# Reading a nanobody interface, mutation by mutation

An aspartate projects from a loop of the target, a gliding motility-associated C-terminal domain-containing protein from Bacteroidota. The starting binder, a 119-residue nanobody, surrounds it with serine, tyrosine, leucine and arginine.

Target sequence: MKAKLFLGFSLIFLSCYLKAQCVSDNCNSKLGTFTYLKTIYIDNTKLQDKPNMVTYLFSKGSTYMVLCCDQAIKGSRLIVNVYDKDKNLIATNKLKKKVYPSIQYPCSATGIYYIESFYEDSKDPCGVNILGFTKS

Starting nanobody: QVQLVESGGGLVQAGGSLRLSCAASGSISNVWSTGWYRQAPGKQRELVATIRMLGTTGYADSVKGRFTISRDNAKNTVYLQMNSLKPEDTAVYYCRHLLFRRAGDEEYWGQGTQVTVSS

Backbone model:
Amino acid sequence: MKAKLFLGFSLIFLSCYLKAQCVSDNCNSKLGTFTYLKTIYIDNTKLQDKPNMVTYLFSKGSTYMVLCCDQAIKGSRLIVNVYDKDKNLIATNKLKKKVYPSIQYPCSATGIYYIESFYEDSKDPCGVNILGFTKS
Amino acid sequence: QVQLVESGGGLVQAGGSLRLSCAASGSISNVWSTGWYRQAPGKQRELVATIRMLGTTGYADSVKGRFTISRDNAKNTVYLQMNSLKPEDTAVYYCRHLLFRRAGDEEYWGQGTQVTVSS
């Protein structure tokens, strides 16, 4: 009985700790002056055949930020791609070998945009993107 | 319309290698994801490897380090290099293209190619 209680308490504590790592309070503050819009959660616990894709309406005249929230000390391990309504790639945080911690996109056309997020070569079980905006 | 044709399957001894090909008949564009699936007798079909439109790859844990997915855009063909094959890899292998179109996503499946790994 004592060993079961100890093991159960440890499992609960570990679960809470892992959940807190995927949602970082310090990450939200990296929005700076951008207004918070949405949190996008990424599950990386198993291989998926369909990309994780979130849609959002962007307005002309606003600048949108997609912030990567992961355990990377520098840059990001999380890859983000933004596609326009015609599904053309318009922004990415990966340029050659560098993966940047955010994208800023000054929206030139009101419409539906697609935000794809994933880990390329990471064992991270999860990740978070924060979507924000500001008037340009 | 568009048909996917897998090839390169066959009988191989454990520890051997095979290279599967997935070629599209006809014109196909906006393939944003290709997956290799396998199905052993009496088991559910499982995803083993993916390659996305921009080249990012992914692998199931059971094949990571042994299988490599790649694409030749000039030949409109996706490959699965399978090394260090095990009897557990015995299955029918299918390729699937997921197309990223305005009217919604479309998927195309091949008919499959048998891979048999003998001990």

That aspartate is the target's Asp49. The site also includes strands bearing Tyr83, Tyr114 and Phe118, and loops bearing Lys87 and Glu120. Numbering runs sequentially along each chain, without an antibody scheme, and CDR1 to CDR3 are the nanobody's variable loops.

All structures and outcomes here come from computation, not from experiment. Each trial mutates the best design so far, called the reference, and is compared with it. Only improvements are carried forward.

## CDR2 and CDR3 beside the Asp49 loop

Trial 1. True or false: Tyr59Arg + Asp105Leu is predicted to bind less tightly than the reference?

Result: True, predicted binding is weaker. The binder's Asp105, in CDR3, forms a salt bridge with target Lys50, while Tyr59, in CDR2, only grazes target Leu47. Leucine cannot keep that charge pair, which may explain the loss. However, the variant has no reliable modelled placement, and either mutation could be responsible.

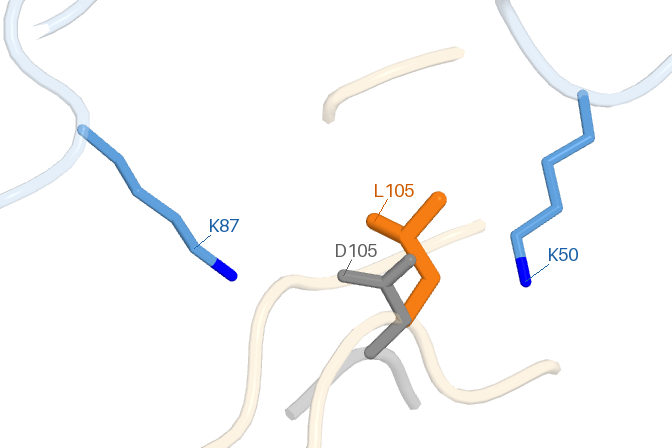
Asp105Leu laid onto the reference pose, with the old side chain gray, the new one orange, and target Lys50 and Lys87 blue. These views use one predicted model apiece and draw its polar contacts as dashes; a bond that most other predictions lack is treated as absent in the text.

Trial 2. Would Tyr59Leu + Leu98Gln make the binder better?

Result: Probably not; predicted binding looks unchanged. Leu59 brushes target Leu47 as lightly as tyrosine does. In CDR3, Leu98 rests against target Lys50, whereas glutamine only skims Lys50 and Pro51. Binder Arg96 also ends up near the similarly charged Lys50. Neither difference carries an evident cost.

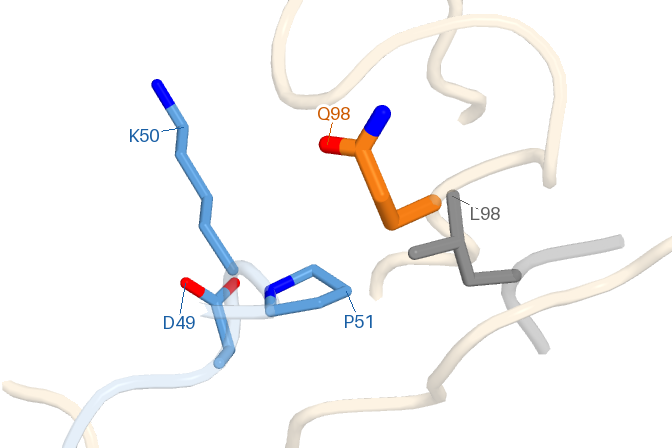
Leu98Gln with target Asp49, Lys50 and Pro51.

Trial 3. How does binding shift, if at all, with Tyr59Trp?

Result: It shows no clear predicted shift. Even the larger ring scarcely reaches target Leu47, which suggests that position 59 is peripheral. Elsewhere, binder Met53 settles against target Tyr83 without apparent benefit.

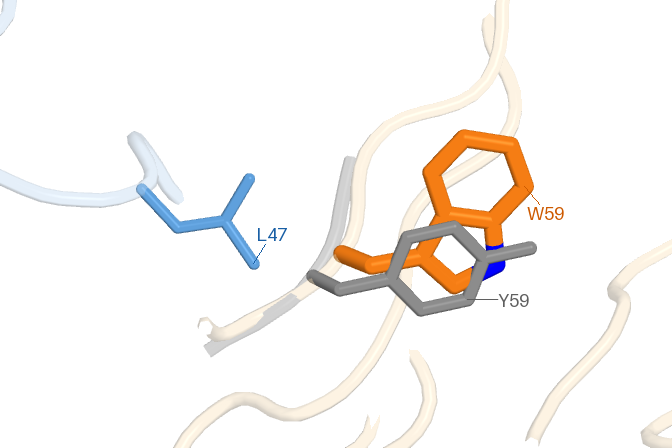
Tyr59Trp with target Leu47.

Trial 4. What is your estimate: does Leu98Ala improve, impair or maintain binding?

Result: It likely maintains binding, as modelled. Alanine gives up the packing against target Lys50 and just reaches Asp49. Binder Met53 replaces Phe100 against target Tyr83, and binder Asp61 pairs with target Lys123. These shifts may compensate, but together with trial 2, the result suggests that leucine's bulk contributes little.

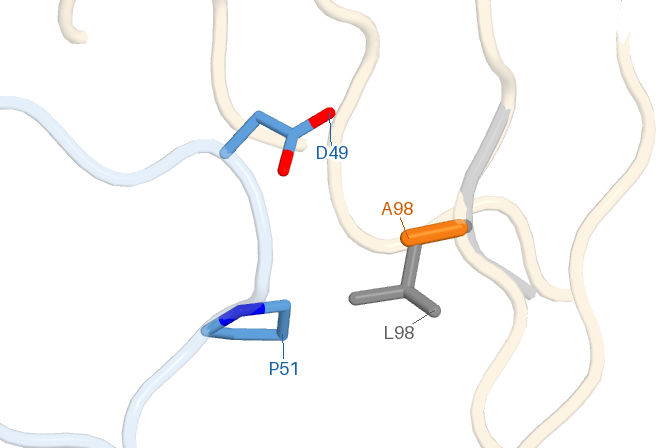
Leu98Ala with target Asp49 and Pro51, the old binder laid onto the new pose.

## Across the strands and their flanking loops

Trial 5. With Thr56Val + Arg96Pro + Arg101Tyr, is binding tightened or loosened?

Result: Loosened, by the look of the prediction. In the reference, Thr56 of CDR2 lies against target Phe118 and Glu120. In CDR3, Arg96 holds target Asp49 through a salt bridge and a hydrogen bond to its backbone, and the backbone of Arg101 bonds to target Lys87. Proline removes a charge and constrains the chain, making it a natural suspect. The variant cannot be placed with confidence, though, so blame remains unassigned.

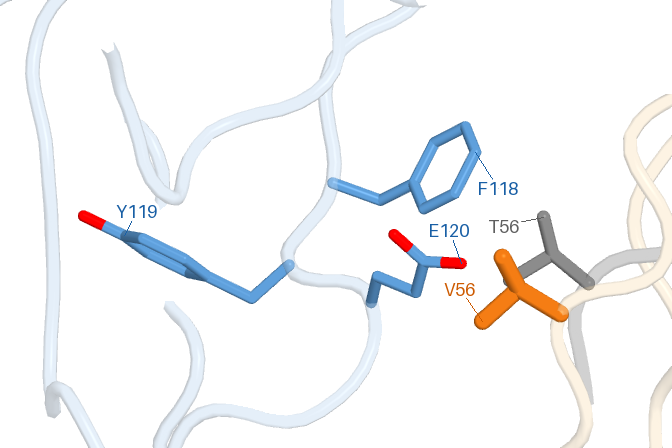
Thr56Val with target Phe118, Tyr119 and Glu120.

Trial 6. True or false: Leu54Ile + Phe100Tyr + Asp105His is expected to bind less tightly than the reference?

Result: True, computed binding weakens. In the reference, Leu54 of CDR2 meets target Leu89, Phe100 of CDR3 nestles among target Met53, Tyr83 and Lys87, and Asp105 pairs with target Lys50. The mutations move a branch point, add a hydroxyl and remove a negative charge. Without a trustworthy structure for the variant, any of these could be the cause.

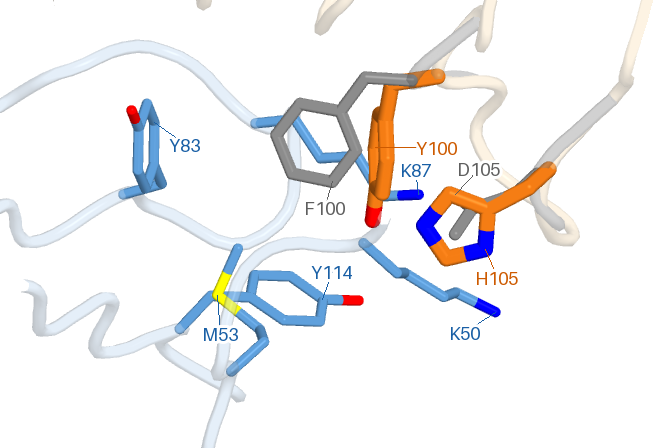
Phe100Tyr + Asp105His laid onto the reference pose, with target Lys50, Met53, Tyr83, Lys87 and Tyr114.

Trial 7. Would Met53Arg + Gly58Gln + Arg102Gly make the binder better?

Result: Probably, yes; predicted binding improves, and all three mutations enter the reference. In CDR2, Gly58 hardly reaches target Leu47, whereas glutamine lies against it and hydrogen-bonds to the backbone of target Tyr119. Position 53 trades a glancing contact with target Tyr83 for one with Lys87. In CDR3, losing Arg102 removes a salt bridge to target Asp86, while Leu98 gains contact with target Pro51. Glutamine's reach and polar tip offer a plausible explanation, but its effect is not isolated.

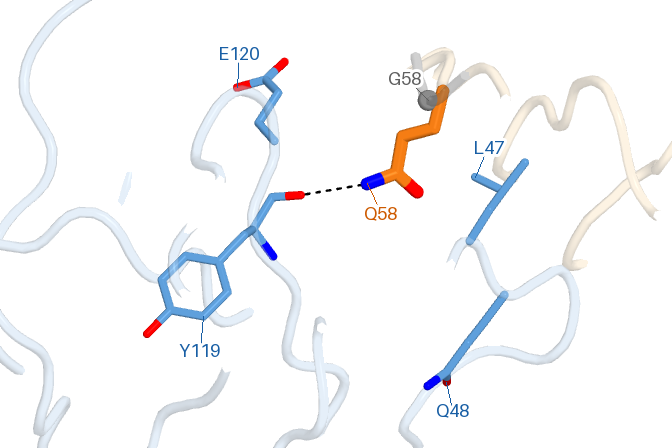
Gly58Gln with target Leu47, Gln48, Tyr119 and Glu120.

Trial 8. Can you tell how binding shifts, if at all, with Leu98Arg?

Result: Predicted binding shifts upward, and Arg98 is kept. Leucine leans on target Lys50 and Pro51, while arginine lies along Asp49 and Lys50 and makes a salt bridge with Asp49. That attraction apparently outweighs having the positive Lys50 nearby. Since the glutamine and alanine variants make little difference, charge is probably what arginine adds.

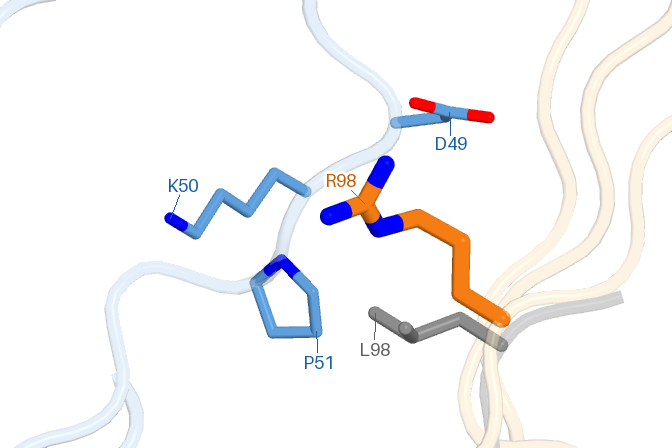
Leu98Arg with target Asp49, Lys50 and Pro51.

Trial 9. Would you estimate that Thr56Val improves, impairs or maintains binding?

Result: It likely impairs binding in the model. Valine occupies the same spot against target Phe118 and Glu120, but binder Leu54 loses touch with target Leu89. Threonine's hydroxyl may suit the neighboring glutamate better than a methyl does, although the unchanged local contacts do not establish this.

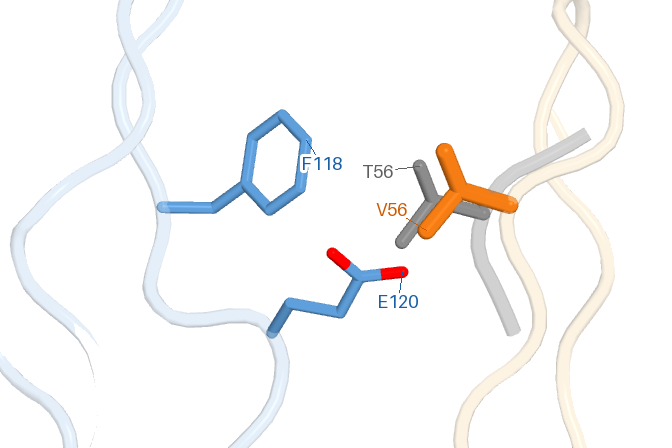
Thr56Val with target Phe118 and Glu120.

Trial 10. Does Ser33Thr + Leu54Arg + Phe100Tyr tighten or loosen binding?

Result: It loosens predicted binding greatly. In the reference, Ser33 of CDR1 hydrogen-bonds to the backbone of target Asp49, and Leu54 covers target Tyr83 and Leu89. Phe100 contacts target Met53, Lys87 and Tyr114, its backbone also bonding to Lys87. All three replacements are larger, and one brings charge to a hydrophobic patch. Crowding is plausible, but no dependable arrangement emerges to confirm it.

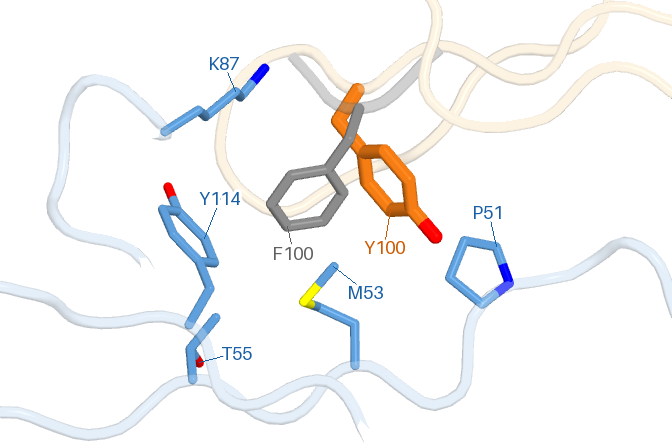
Phe100Tyr laid onto the reference pose, with target Pro51, Met53, Thr55, Lys87 and Tyr114.

Trial 11. True or false: Arg96Gly has a weaker predicted hold on the target than the reference does?

Result: True, and by a wide margin. Glycine removes this position's salt bridge to target Asp49, and the modelled binder no longer finds a well-defined position. Arg98 evidently cannot stand in. The lost charge pair is a likely cause, though glycine may also make the base of CDR3 too flexible.

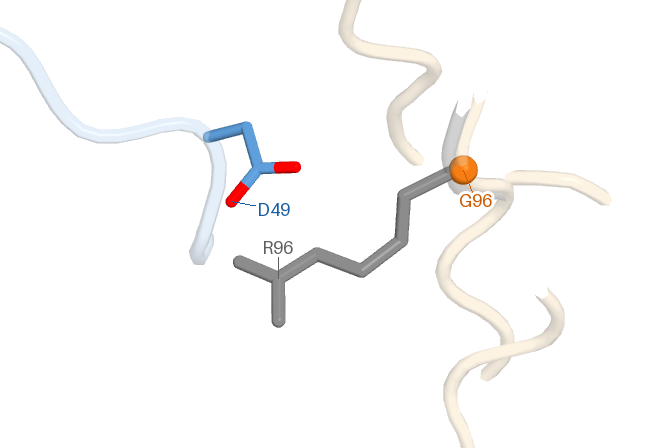
Arg96Gly laid onto the reference pose, with target Asp49.

## CDR2 around Tyr83

Trial 12. Would Arg53Leu make a better binder?

Result: Probably not; predicted binding looks worse. In the current reference, Arg53 hydrogen-bonds to the backbone of target Lys87. Leucine instead sits against target Tyr83, and binder Gln58 loses its packing with target Leu47. Hydrophobic contact alone seems a poor exchange for a long side chain that can donate hydrogen bonds.

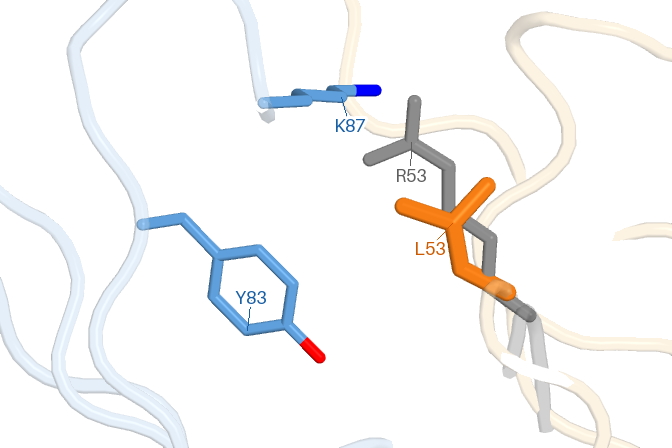
Arg53Leu with target Tyr83 and Lys87.

Trial 13. Which way, if either, does binding shift with Thr50Asn + Leu54Ala?

Result: It shifts upward in the prediction, and both mutations are kept. Asn50 lies against target Asp49, as threonine does. Alanine gives up leucine's packing with target Tyr83 and Leu89, only brushing them and Asn81. Meanwhile, the binder's framework Lys64 gains a salt bridge with target Asp121. A smaller residue may let the nanobody settle differently, but neither mutation can claim the gain alone.

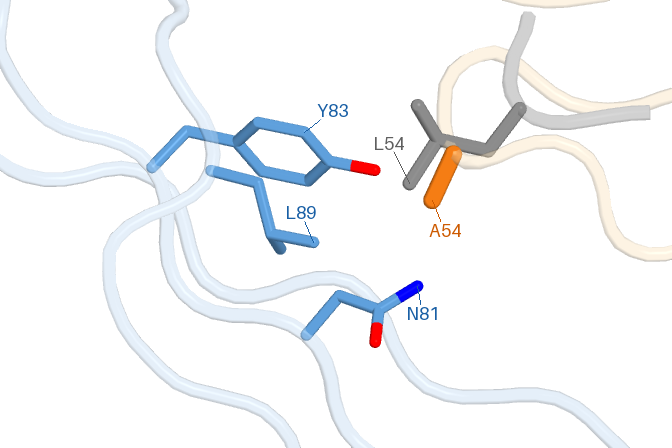
Leu54Ala with target Asn81, Tyr83 and Leu89.

## The CDR1 and CDR3 side

Trial 14. In your estimation, does Asp105Leu improve, impair or maintain binding?

Result: It likely impairs computed binding. Asp105 now only grazes target Lys50. Leucine gains packing against target Pro51, but the backbone of binder Phe100 loses its hydrogen bond to target Lys87. Aspartate may help by supporting the shape of CDR3 or through longer-range attraction to Lys50. Either would fit trials 1 and 6.

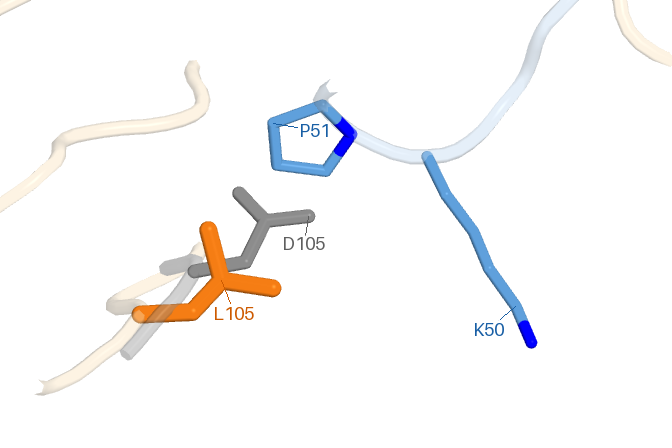
Asp105Leu with target Lys50 and Pro51.

Trial 15. With Val31Thr, is binding tightened or loosened?

Result: Tightened, according to the prediction, so Thr31 joins the reference. Neither side chain at this CDR1 position makes a lasting contact with the target, so contacts do not explain the gain. The hydroxyl might favor a useful loop shape.

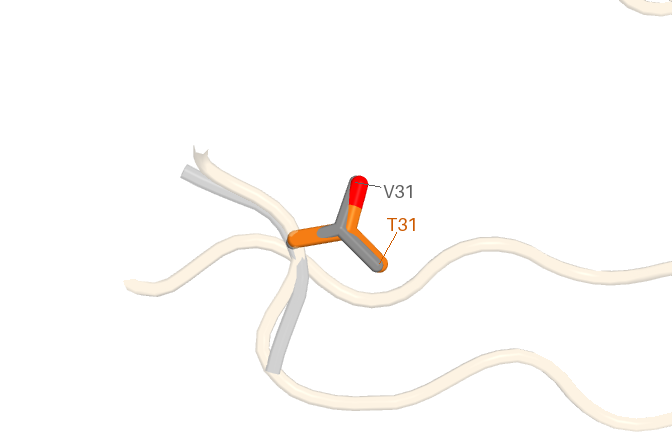
Val31Thr, with no target residue close enough to be drawn.

Trial 16. True or false: Asn30Ser + Arg101Met is predicted to bind less tightly than the reference?

Result: True, modelled binding is far weaker. Asn30, in CDR1, hydrogen-bonds to target Lys87, and serine loses that contact. Position 101 has no consistent target partner as either arginine or methionine. Binder Trp32 also leaves target Lys87 and Tyr114 for Glu116, while Phe100 gains packing against Lys87. The lost bond is suggestive, but this pair alone cannot separate the causes.

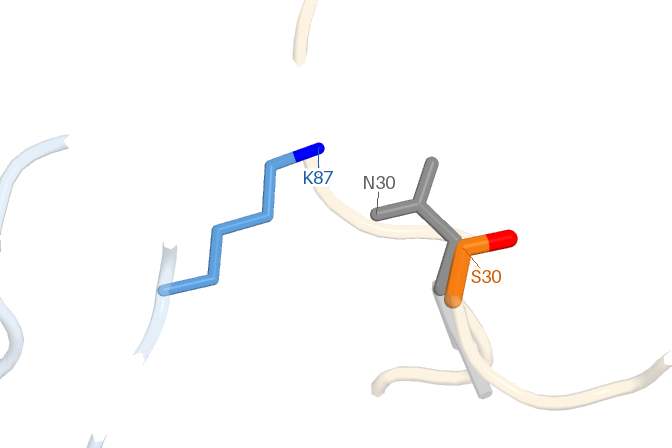
Asn30Ser with target Lys87.

Trial 17. Would Asn30Ser by itself make the binder better?

Result: Probably not; predicted binding looks far worse. Serine comes just within reach of target Lys87 but makes no hydrogen bond, presumably because it is too short. This mutation suffices for a large loss, without Arg101Met or the rearranged Trp32 contacts.

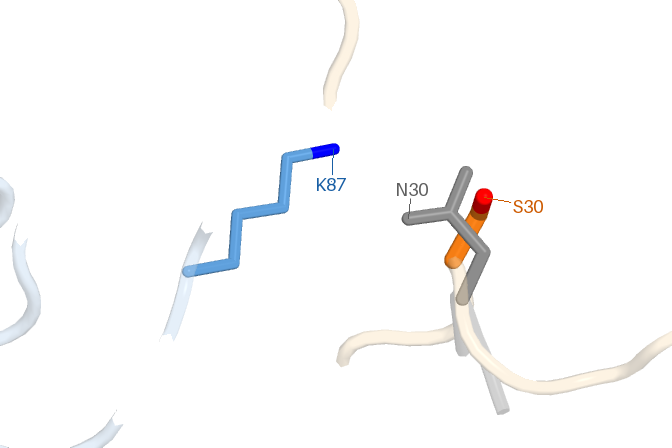
Asn30Ser beside target Lys87.

## The whole interface

The best design is the one from trial 15, carrying Val31Thr + Thr50Asn + Met53Arg + Leu54Ala + Gly58Gln + Leu98Arg + Arg102Gly. It is predicted to bind far better than the starting nanobody, with moderate confidence in the modelled interface.

Final nanobody: QVQLVESGGGLVQAGGSLRLSCAASGSISNTWSTGWYRQAPGKQRELVANIRRAGTTQYADSVKGRFTISRDNAKNTVYLQMNSLKPEDTAVYYCRHRLFRGAGDEEYWGQGTQVTVSS

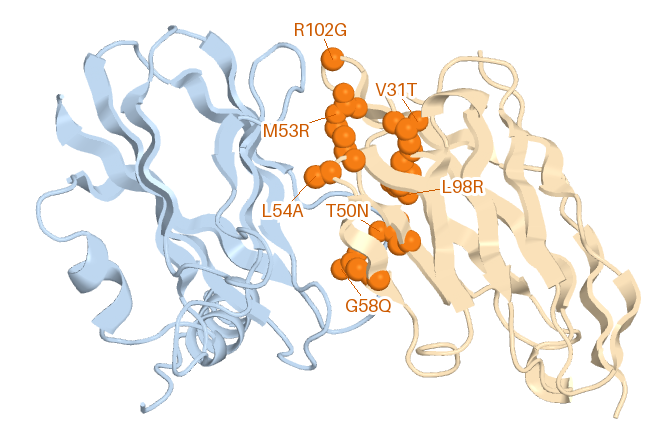
The final complex, with the target pale blue, the binder pale orange, and side chains that differ from the start as orange spheres.

The predictions favor positive charge around target Asp49, supplied by binder Arg96 and Arg98. Binder Ser33 and Tyr37 add hydrogen bonds there, and Leu47 and Asn50 add packing. At target Lys87, the favored partners are hydrogen-bonding groups with enough reach: binder Asn30, Arg53 and the backbone of Phe100.

Between these anchors, binder Trp32 covers target Pro51, Met53, Tyr83 and Tyr114, and binder Arg52 pairs with target Glu116, though neither is tested by mutation. Near target Phe118 to Glu120, the predictions prefer threonine to valine at binder position 56. Gln58 and the small Ala54 belong to favorable combinations, with their individual contributions unknown. Position 59 tolerates leucine or tryptophan without benefit.

The predictions argue most strongly against removing Arg96 or shortening Asn30. They also disfavor hydrophobic replacements for Arg53, Thr56 and Asp105, even when packing is kept or gained. Phe100Tyr deserves caution, although it appears only alongside other mutations.